# Side-chain preferences of a minibinder against phosphoglycerate mutase

The target is phosphoglycerate mutase from Bacillota.

Target sequence: MKILYLMRHGQTLFNVEHKVQGWCDSPLTPLGIAQAEAASQYFDDNHITFDHCYSSTSERACDTLEIVTHHQYPYIRLKGLKEWNFGRFEGMDEFLNPPLPYGDFFVPYGGESQNELQKRVVETLTQVMEQDDHQSVLAVSHGAAVANFIRAFGDYNKKQLKKGIKNCTVFKLSFEDGHFCLLDYYEPDFEI

Starting minibinder sequence: QDLAESLRGDSSPEAIRMVAARLLELLQLFLSGRGTPADLDEYVIAREQLVQNGLFDEATKDAR

In silico complex, binder last:
Amino acid sequence: MKILYLMRHGQTLFNVEHKVQGWCDSPLTPLGIAQAEAASQYFDDNHITFDHCYSSTSERACDTLEIVTHHQYPYIRLKGLKEWNFGRFEGMDEFLNPPLPYGDFFVPYGGESQNELQKRVVETLTQVMEQDDHQSVLAVSHGAAVANFIRAFGDYNKKQLKKGIKNCTVFKLSFEDGHFCLLDYYEPDFEI
Amino acid sequence: QDLAESLRGDSSPEAIRMVAARLLELLQLFLSGRGTPADLDEYVIAREQLVQNGLFDEATKDAR
Repeated sequence: MKILYLMRHGQTLFNVEHKVQGWCDSPLTPLGIAQAEAASQYFDDNHITFDHCYSSTSERACDTLEIVTHHQYPYIRLKGLKEWNFGRFEGMDEFLNPPLPYGDFFVPYGGESQNELQKRVVETLTQVMEQDDHQSVLAVSHGAAVANFIRAFGDYNKKQLKKGIKNCTVFKLSFEDGHFCLLDYYEPDFEI
Repeated sequence: QDLAESLRGDSSPEAIRMVAARLLELLQLFLSGRGTPADLDEYVIAREQLVQNGLFDEATKDAR
């Protein structure tokens, strides 16, 4: 049984400032780094190791992966794992966005449709997991990308998505015959 | 010719009120899932004028 560990990057400056952040980028905050360190500890405590590691090409995802893996794993950066491209809304205030679902809203502004986002993330991760010797894989991506990916696999994932996706949440998925199944998830907890 | 462009550089209280009102209209278009690229062009102009006059945060406080 092949396992994918799919996670959202740590908190960034634009997350704190409530700015639209898809293909634009901002640095991890100190809390974002701590979230990645907590996810690293979760993998260590559960004796989880990876034979292959992937990130989005966005620096916030690369930096998160590097922290999570103790800078010890080679990894491949995949443009197919990037966040939703919001076009001209990139860097704007989040209060400008319409209510969910976004659908095709960003297309006139040079962004992606919701279907384009879902298709590229599903295709990218399917191609990754179909490779030989890919039994335990880490992939670091983004909030809307991960949410739309998981929703593609039907009703069995709805319960785990009800609370939204926090920074550095780790989703554990099985992969068999072109299909993913969500098995479990982990959320770093820095407020208690 | 849009309203925010026609008032660019006018710092009178009346012009600023008109720019702020127009910005809030544009915000409502986007919040309803409407608007066009031209509306976003005007939003950017209106936003810049309010920021330059130190009034953007006050004008948008109820949207945040």

All structures and outcomes described here are computational predictions, and none has been confirmed by experiment.

## The binder helices facing target residues R88 to Y109

The first step combines two swaps, R47N+T60I, and the expectation is that they weaken binding greatly. In the starting design, R47 on binder helix 3 forms a salt bridge with target D93 while lying near the like-charged target K19, and T60 on helix 4 rests against target F95. Asparagine removes a charge and isoleucine a hydroxyl. The variant cannot be placed reliably on the target, and neither swap can be blamed alone. The starting design remains the parent sequence, the best so far and the basis for the next step.

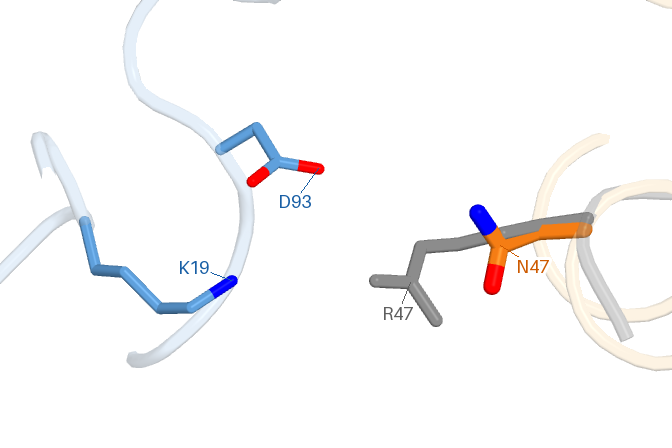
R47N beside target K19 and D93, with the old side chain in gray, the new one in orange and target residues in blue. Dashes in these pictures mark polar contacts in a single prediction; some don't hold up in repeat predictions, and the text doesn't count them.

In the presence of L31I+P37M, predicted binding appears sharply diminished. Binder L31, on helix 2, only grazes the target stretch from F95 to P99, whereas P37, on helix 3, sits against target P108 and Y109. The swaps move a branch closer to the backbone at one site and exchange a compact ring for a long, flexible chain at the other. No dependable complex emerges to show which matters, and both are dropped.

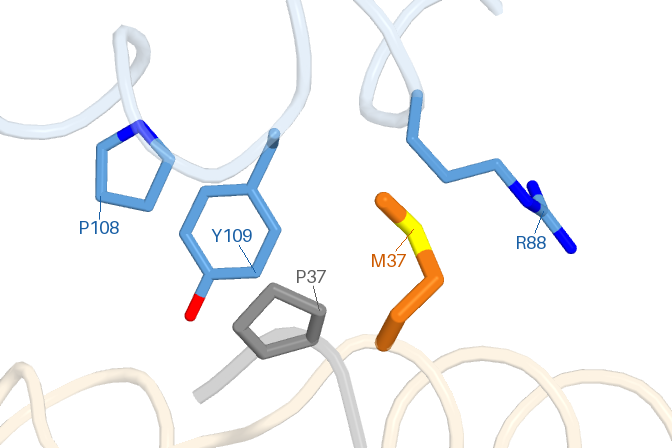
P37M with target R88, P108 and Y109.

As for L40E, this variant is modelled to bind more loosely than the parent sequence. The helix 3 leucine lies against target R88, F89 and Y109. With glutamate, the binder adopts a different orientation, in which E40 touches target F95 and approaches the like-charged D93. A plausible reading is that the leucine's largely aromatic niche accommodates a carboxylate poorly, despite the nearby arginine. L40 stays.

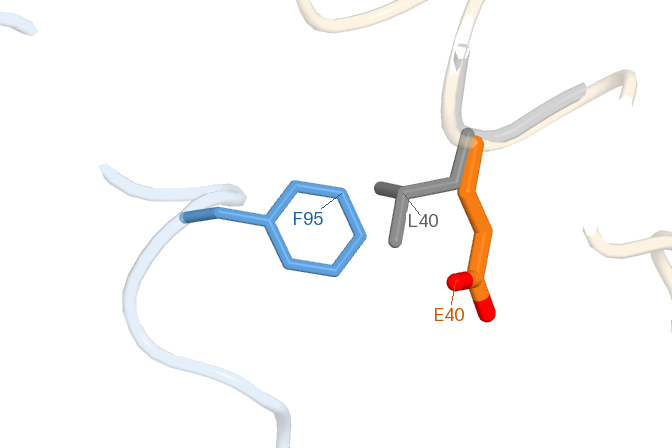
L40E with target F95, the old binder superimposed on the new pose.

The pair L27W+Y43W can be called a heavy loss for predicted binding. Binder L27, on helix 2, contacts target F95 and L96, and Y43 reaches the same L96 from helix 3. Two indole rings may be too bulky to converge there, but the variant has no trustworthy placement against which to check this idea. Neither swap is kept.

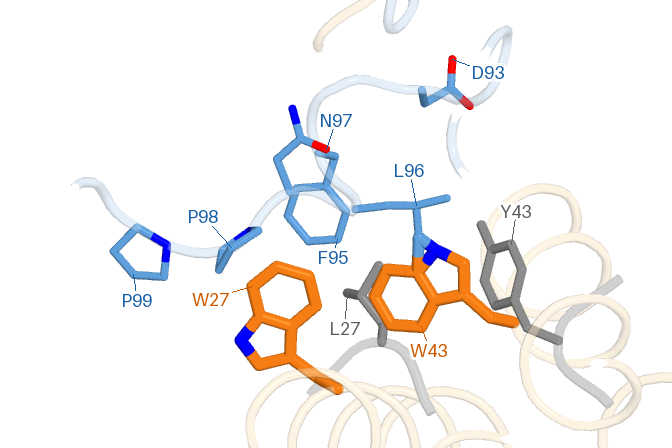
L27W+Y43W with target D93, F95, L96, N97, P98 and P99.

In terms of predicted binding, F30V is a major retreat from the parent sequence. From helix 2, binder F30 touches three hydrophobic target residues: F89, L96 and F105. Valine is also nonpolar, but it is probably too short to span them, and it is less suited to a helix. The binding mode becomes uncertain, and F30 is retained.

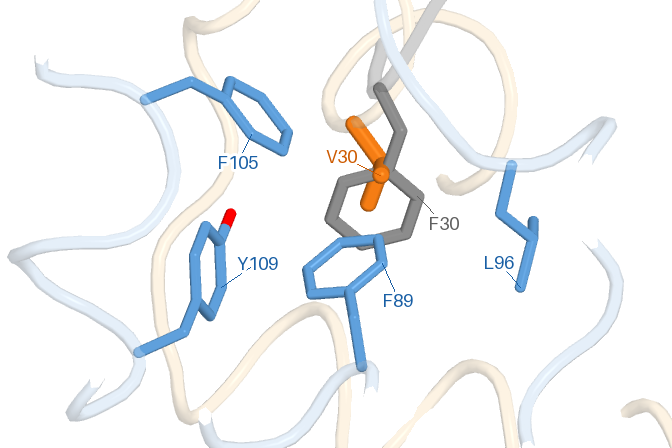
F30V with target F89, L96, F105 and Y109.

Predicted affinity for the P37I variant falls steeply. This swap replaces the proline lying against target P108 and Y109, and no reliable arrangement of the two chains is found. Since isoleucine is amply hydrophobic, the loss suggests that the shape or backbone constraint of proline matters in this parent sequence, which remains unchanged.

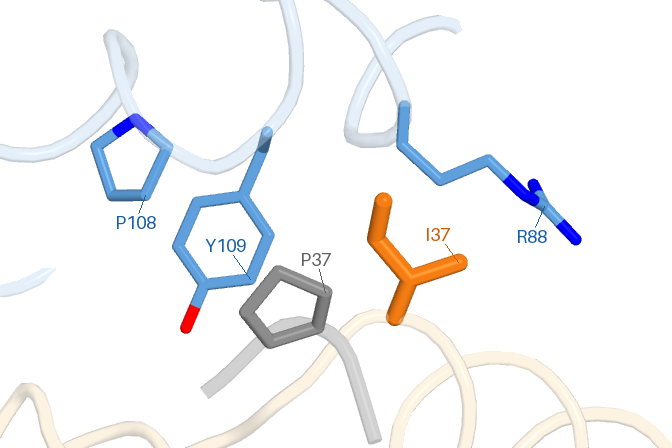
P37I with target R88, P108 and Y109.

## Around target F95 and P108

The next swap, A63L, is expected to strengthen binding. Position 63, on binder helix 4, contacts target F95 both before and after the change. Leucine presumably covers more of the aromatic ring than the methyl group of alanine can, improving an existing contact without adding a partner. A63L enters the parent sequence.

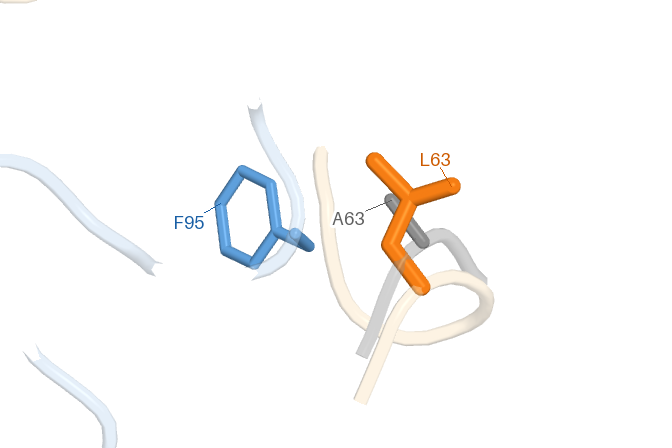
A63L with target F95.

When P37I is introduced again, now alongside L63, modelled binding appears diminished. This time the complex can be interpreted: binder I37 leaves target P108 and Y109 and leans on R88. Elsewhere, binder Y43 gains a hydrogen bond to target D93, and binder V44 meets target M92, but these additions evidently do not compensate. The penalty is milder than before, perhaps because L63 steadies the interface. Proline stays.

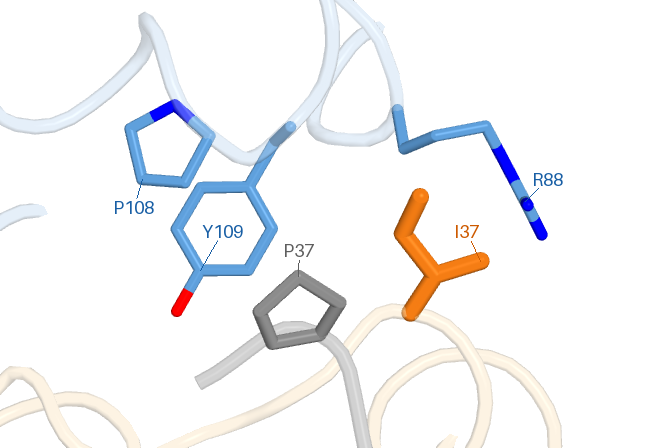
P37I in the binder carrying L63, with target R88, P108 and Y109.

## Around target L96

Turning to L27A, the variant is predicted to bind more tightly. Whereas the helix 2 leucine presses on target F95 and L96, alanine merely brushes L96, and binder F56 also loses its packing against F95. These reduced contacts do not explain the gain. Relief of crowding or the strong helical preference of alanine might contribute. L27A is carried forward.

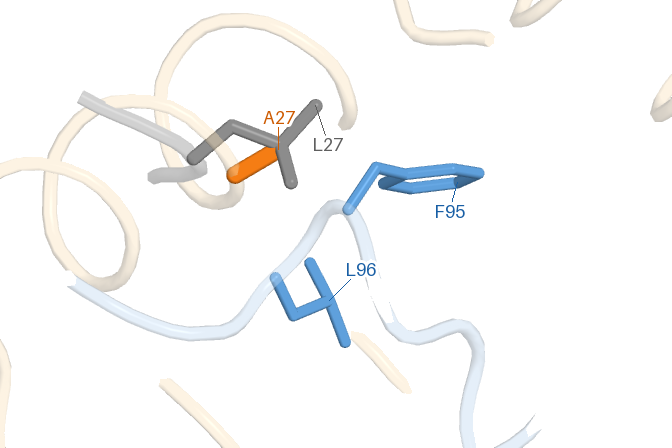
L27A with target F95 and L96.

L31R counts as a win for predicted binding. In the current parent sequence, binder L31 makes a backbone-to-backbone hydrogen bond with target L96. Arginine preserves it, adds a hydrogen bond to the backbone of target F95, and lies against both F95 and L96. The site seems to suit a long side chain with a nonpolar stem and a tip that donates hydrogen bonds. R31 joins A27 and L63.

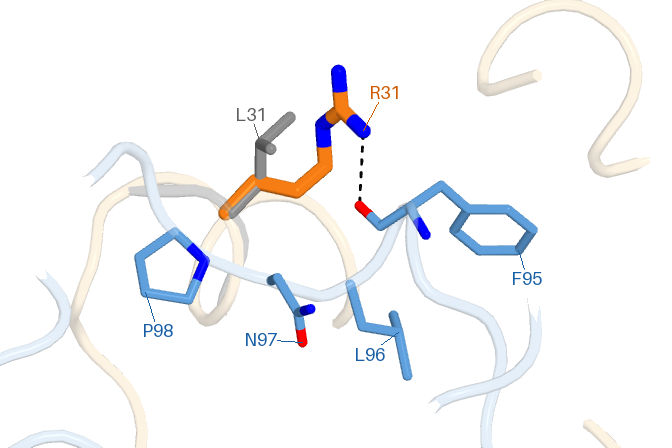
L31R with target F95, L96, N97 and P98.

For computed binding, Y43I is a setback. The helix 3 tyrosine contacts target M92 and L96, but isoleucine reaches only L96. The change also spreads: binder F30 trades target L96 for Y109, binder P37 loses target P108, and binder F56 gains contact with target D93. The tyrosine may therefore help to seat its neighbours as well as cover M92, and it is retained.

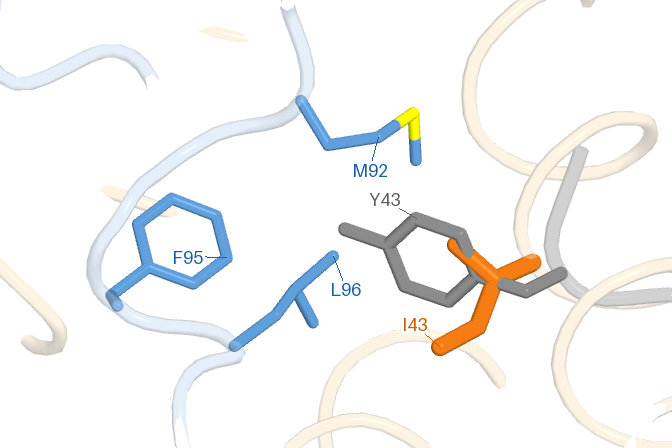
Y43I with target M92, F95 and L96.

## Around target D93

Predicted affinity for the D2T+R47E variant goes up. Binder position 2 lies in a loop and has no persistent target contact as either residue. At position 47, glutamate gives up the salt bridge to target D93 and sits near it as a like charge, although it also removes a positive charge from the vicinity of target K19. The contacts offer no clear explanation, and neither swap is tested alone. Both pass into the parent sequence.

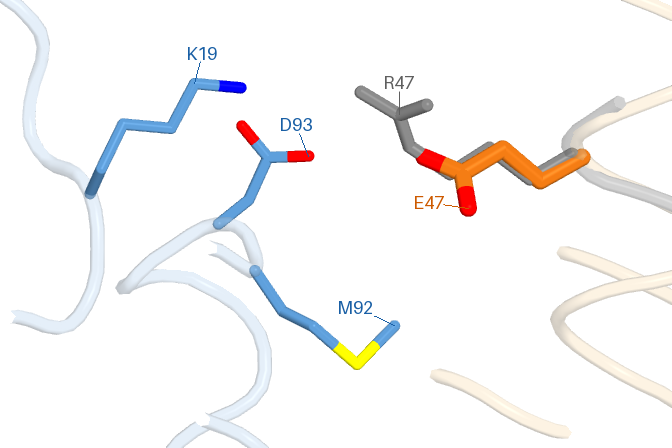
R47E with target K19, M92 and D93.

F56G is expected to weaken binding. The phenylalanine, on binder helix 4, only skims target D93 and F95, and glycine makes no lasting contact. A new salt bridge between binder R64 and target D93 does not rescue the variant. Because glycine tends to destabilize helices, the cost may lie partly in the binder's own fold. F56 stays.

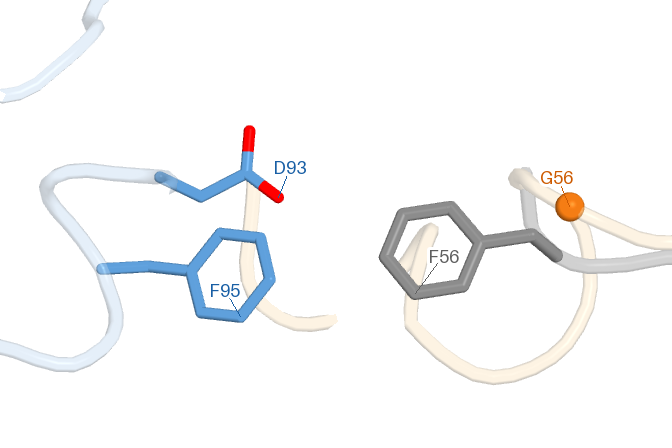
F56G with target D93 and F95.

## Around target R88, and the binder's N-terminus

With L40Y present, predicted binding appears essentially unaffected. Tyrosine keeps the leucine's contacts with target R88, F89, M92 and Y109 and adds a hydrogen bond to the R88 backbone. Binder R31 regains its backbone hydrogen bond with target L96, absent from the current parent sequence's model, while binder G35 loses its own with target Y109. These changes may offset one another, and the swap is not adopted.

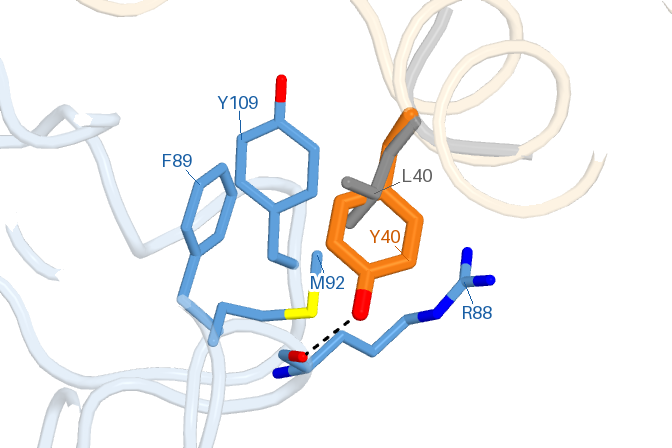
L40Y with target R88, F89, M92 and Y109.

Regarding P37L, the variant is modelled to bind about as well as the parent sequence. Leucine exchanges target P108 and Y109 for R88, and binder L40 loses target M92. Isoleucine makes the same exchange yet fares worse, so that exchange alone cannot decide the outcome. Leucine may fit the helix better than its β-branched isomer, or the intervening swaps may make the site more tolerant. P37 is kept.

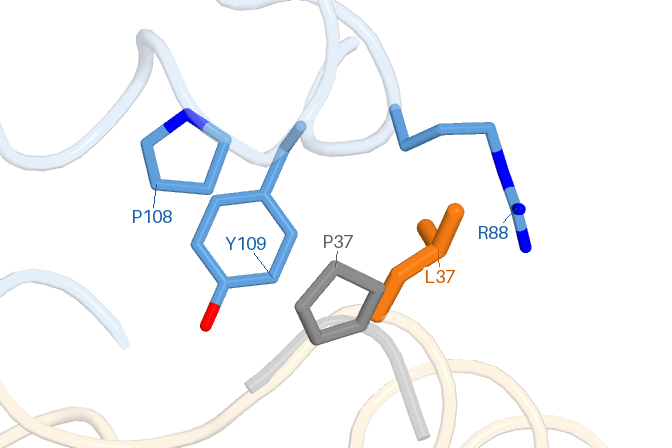
P37L with target R88, P108 and Y109.

T2N is best described as neutral for predicted binding. Neither threonine nor asparagine engages the target steadily from this binder loop, which is consistent with the indifference between these small polar residues. T2 remains.

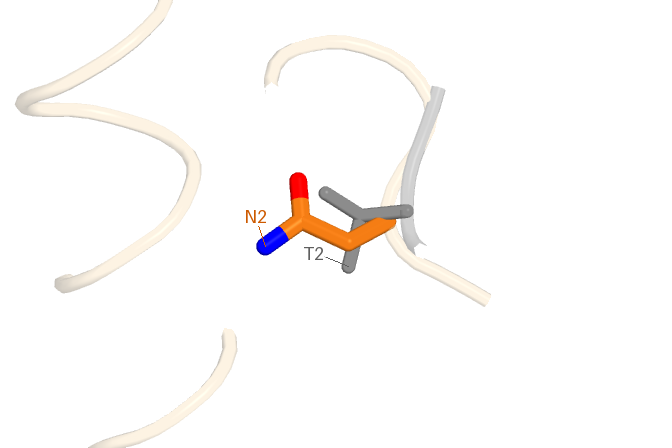
T2N, with no target residue near enough to be drawn.

## What the target wants from a binder

The best design of the series carries D2T+L27A+L31R+R47E+A63L. Its predicted binding is far better than that of the starting design, and its interface is modelled with confidence.

Final sequence: QTLAESLRGDSSPEAIRMVAARLLELAQLFRSGRGTPADLDEYVIAEEQLVQNGLFDEATKDLR

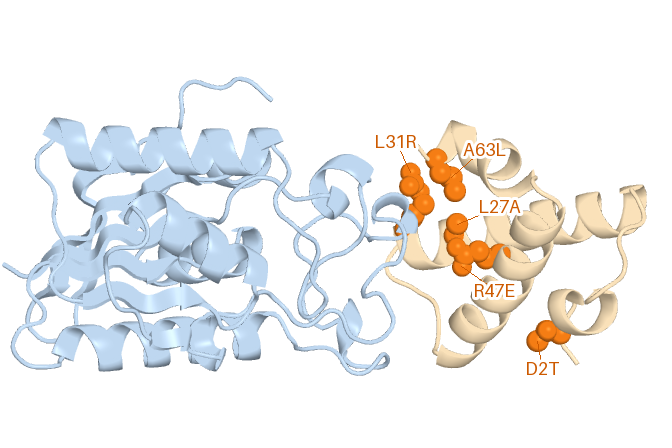
The whole final complex, with the target in pale blue, the binder in pale orange and side chains that differ from the start as orange spheres.

The predictions favor hydrophobic coverage of target F89, M92, F95, L96, F105 and Y109. On the binder, this calls for phenylalanine at position 30, leucine or tyrosine at 40, tyrosine at 43, and leucine over alanine at 63, where it joins T60 and R64 around target F95. A small residue is preferred at binder position 27, and arginine at 31 supplies both packing and a hydrogen bond. The best design also retains backbone hydrogen bonds from binder G35 and T36 to target Y109 and a salt bridge from binder D41 to target R88, although no step alters those binder residues.

The predictions disfavor glutamate at binder position 40, valine at 30, isoleucine at 37 or 43, glycine at 56, and paired tryptophans at 27 and 43. Proline suits position 37, with leucine tolerated in the final background. A salt bridge from position 47 to target D93 appears dispensable, at least alongside D2T.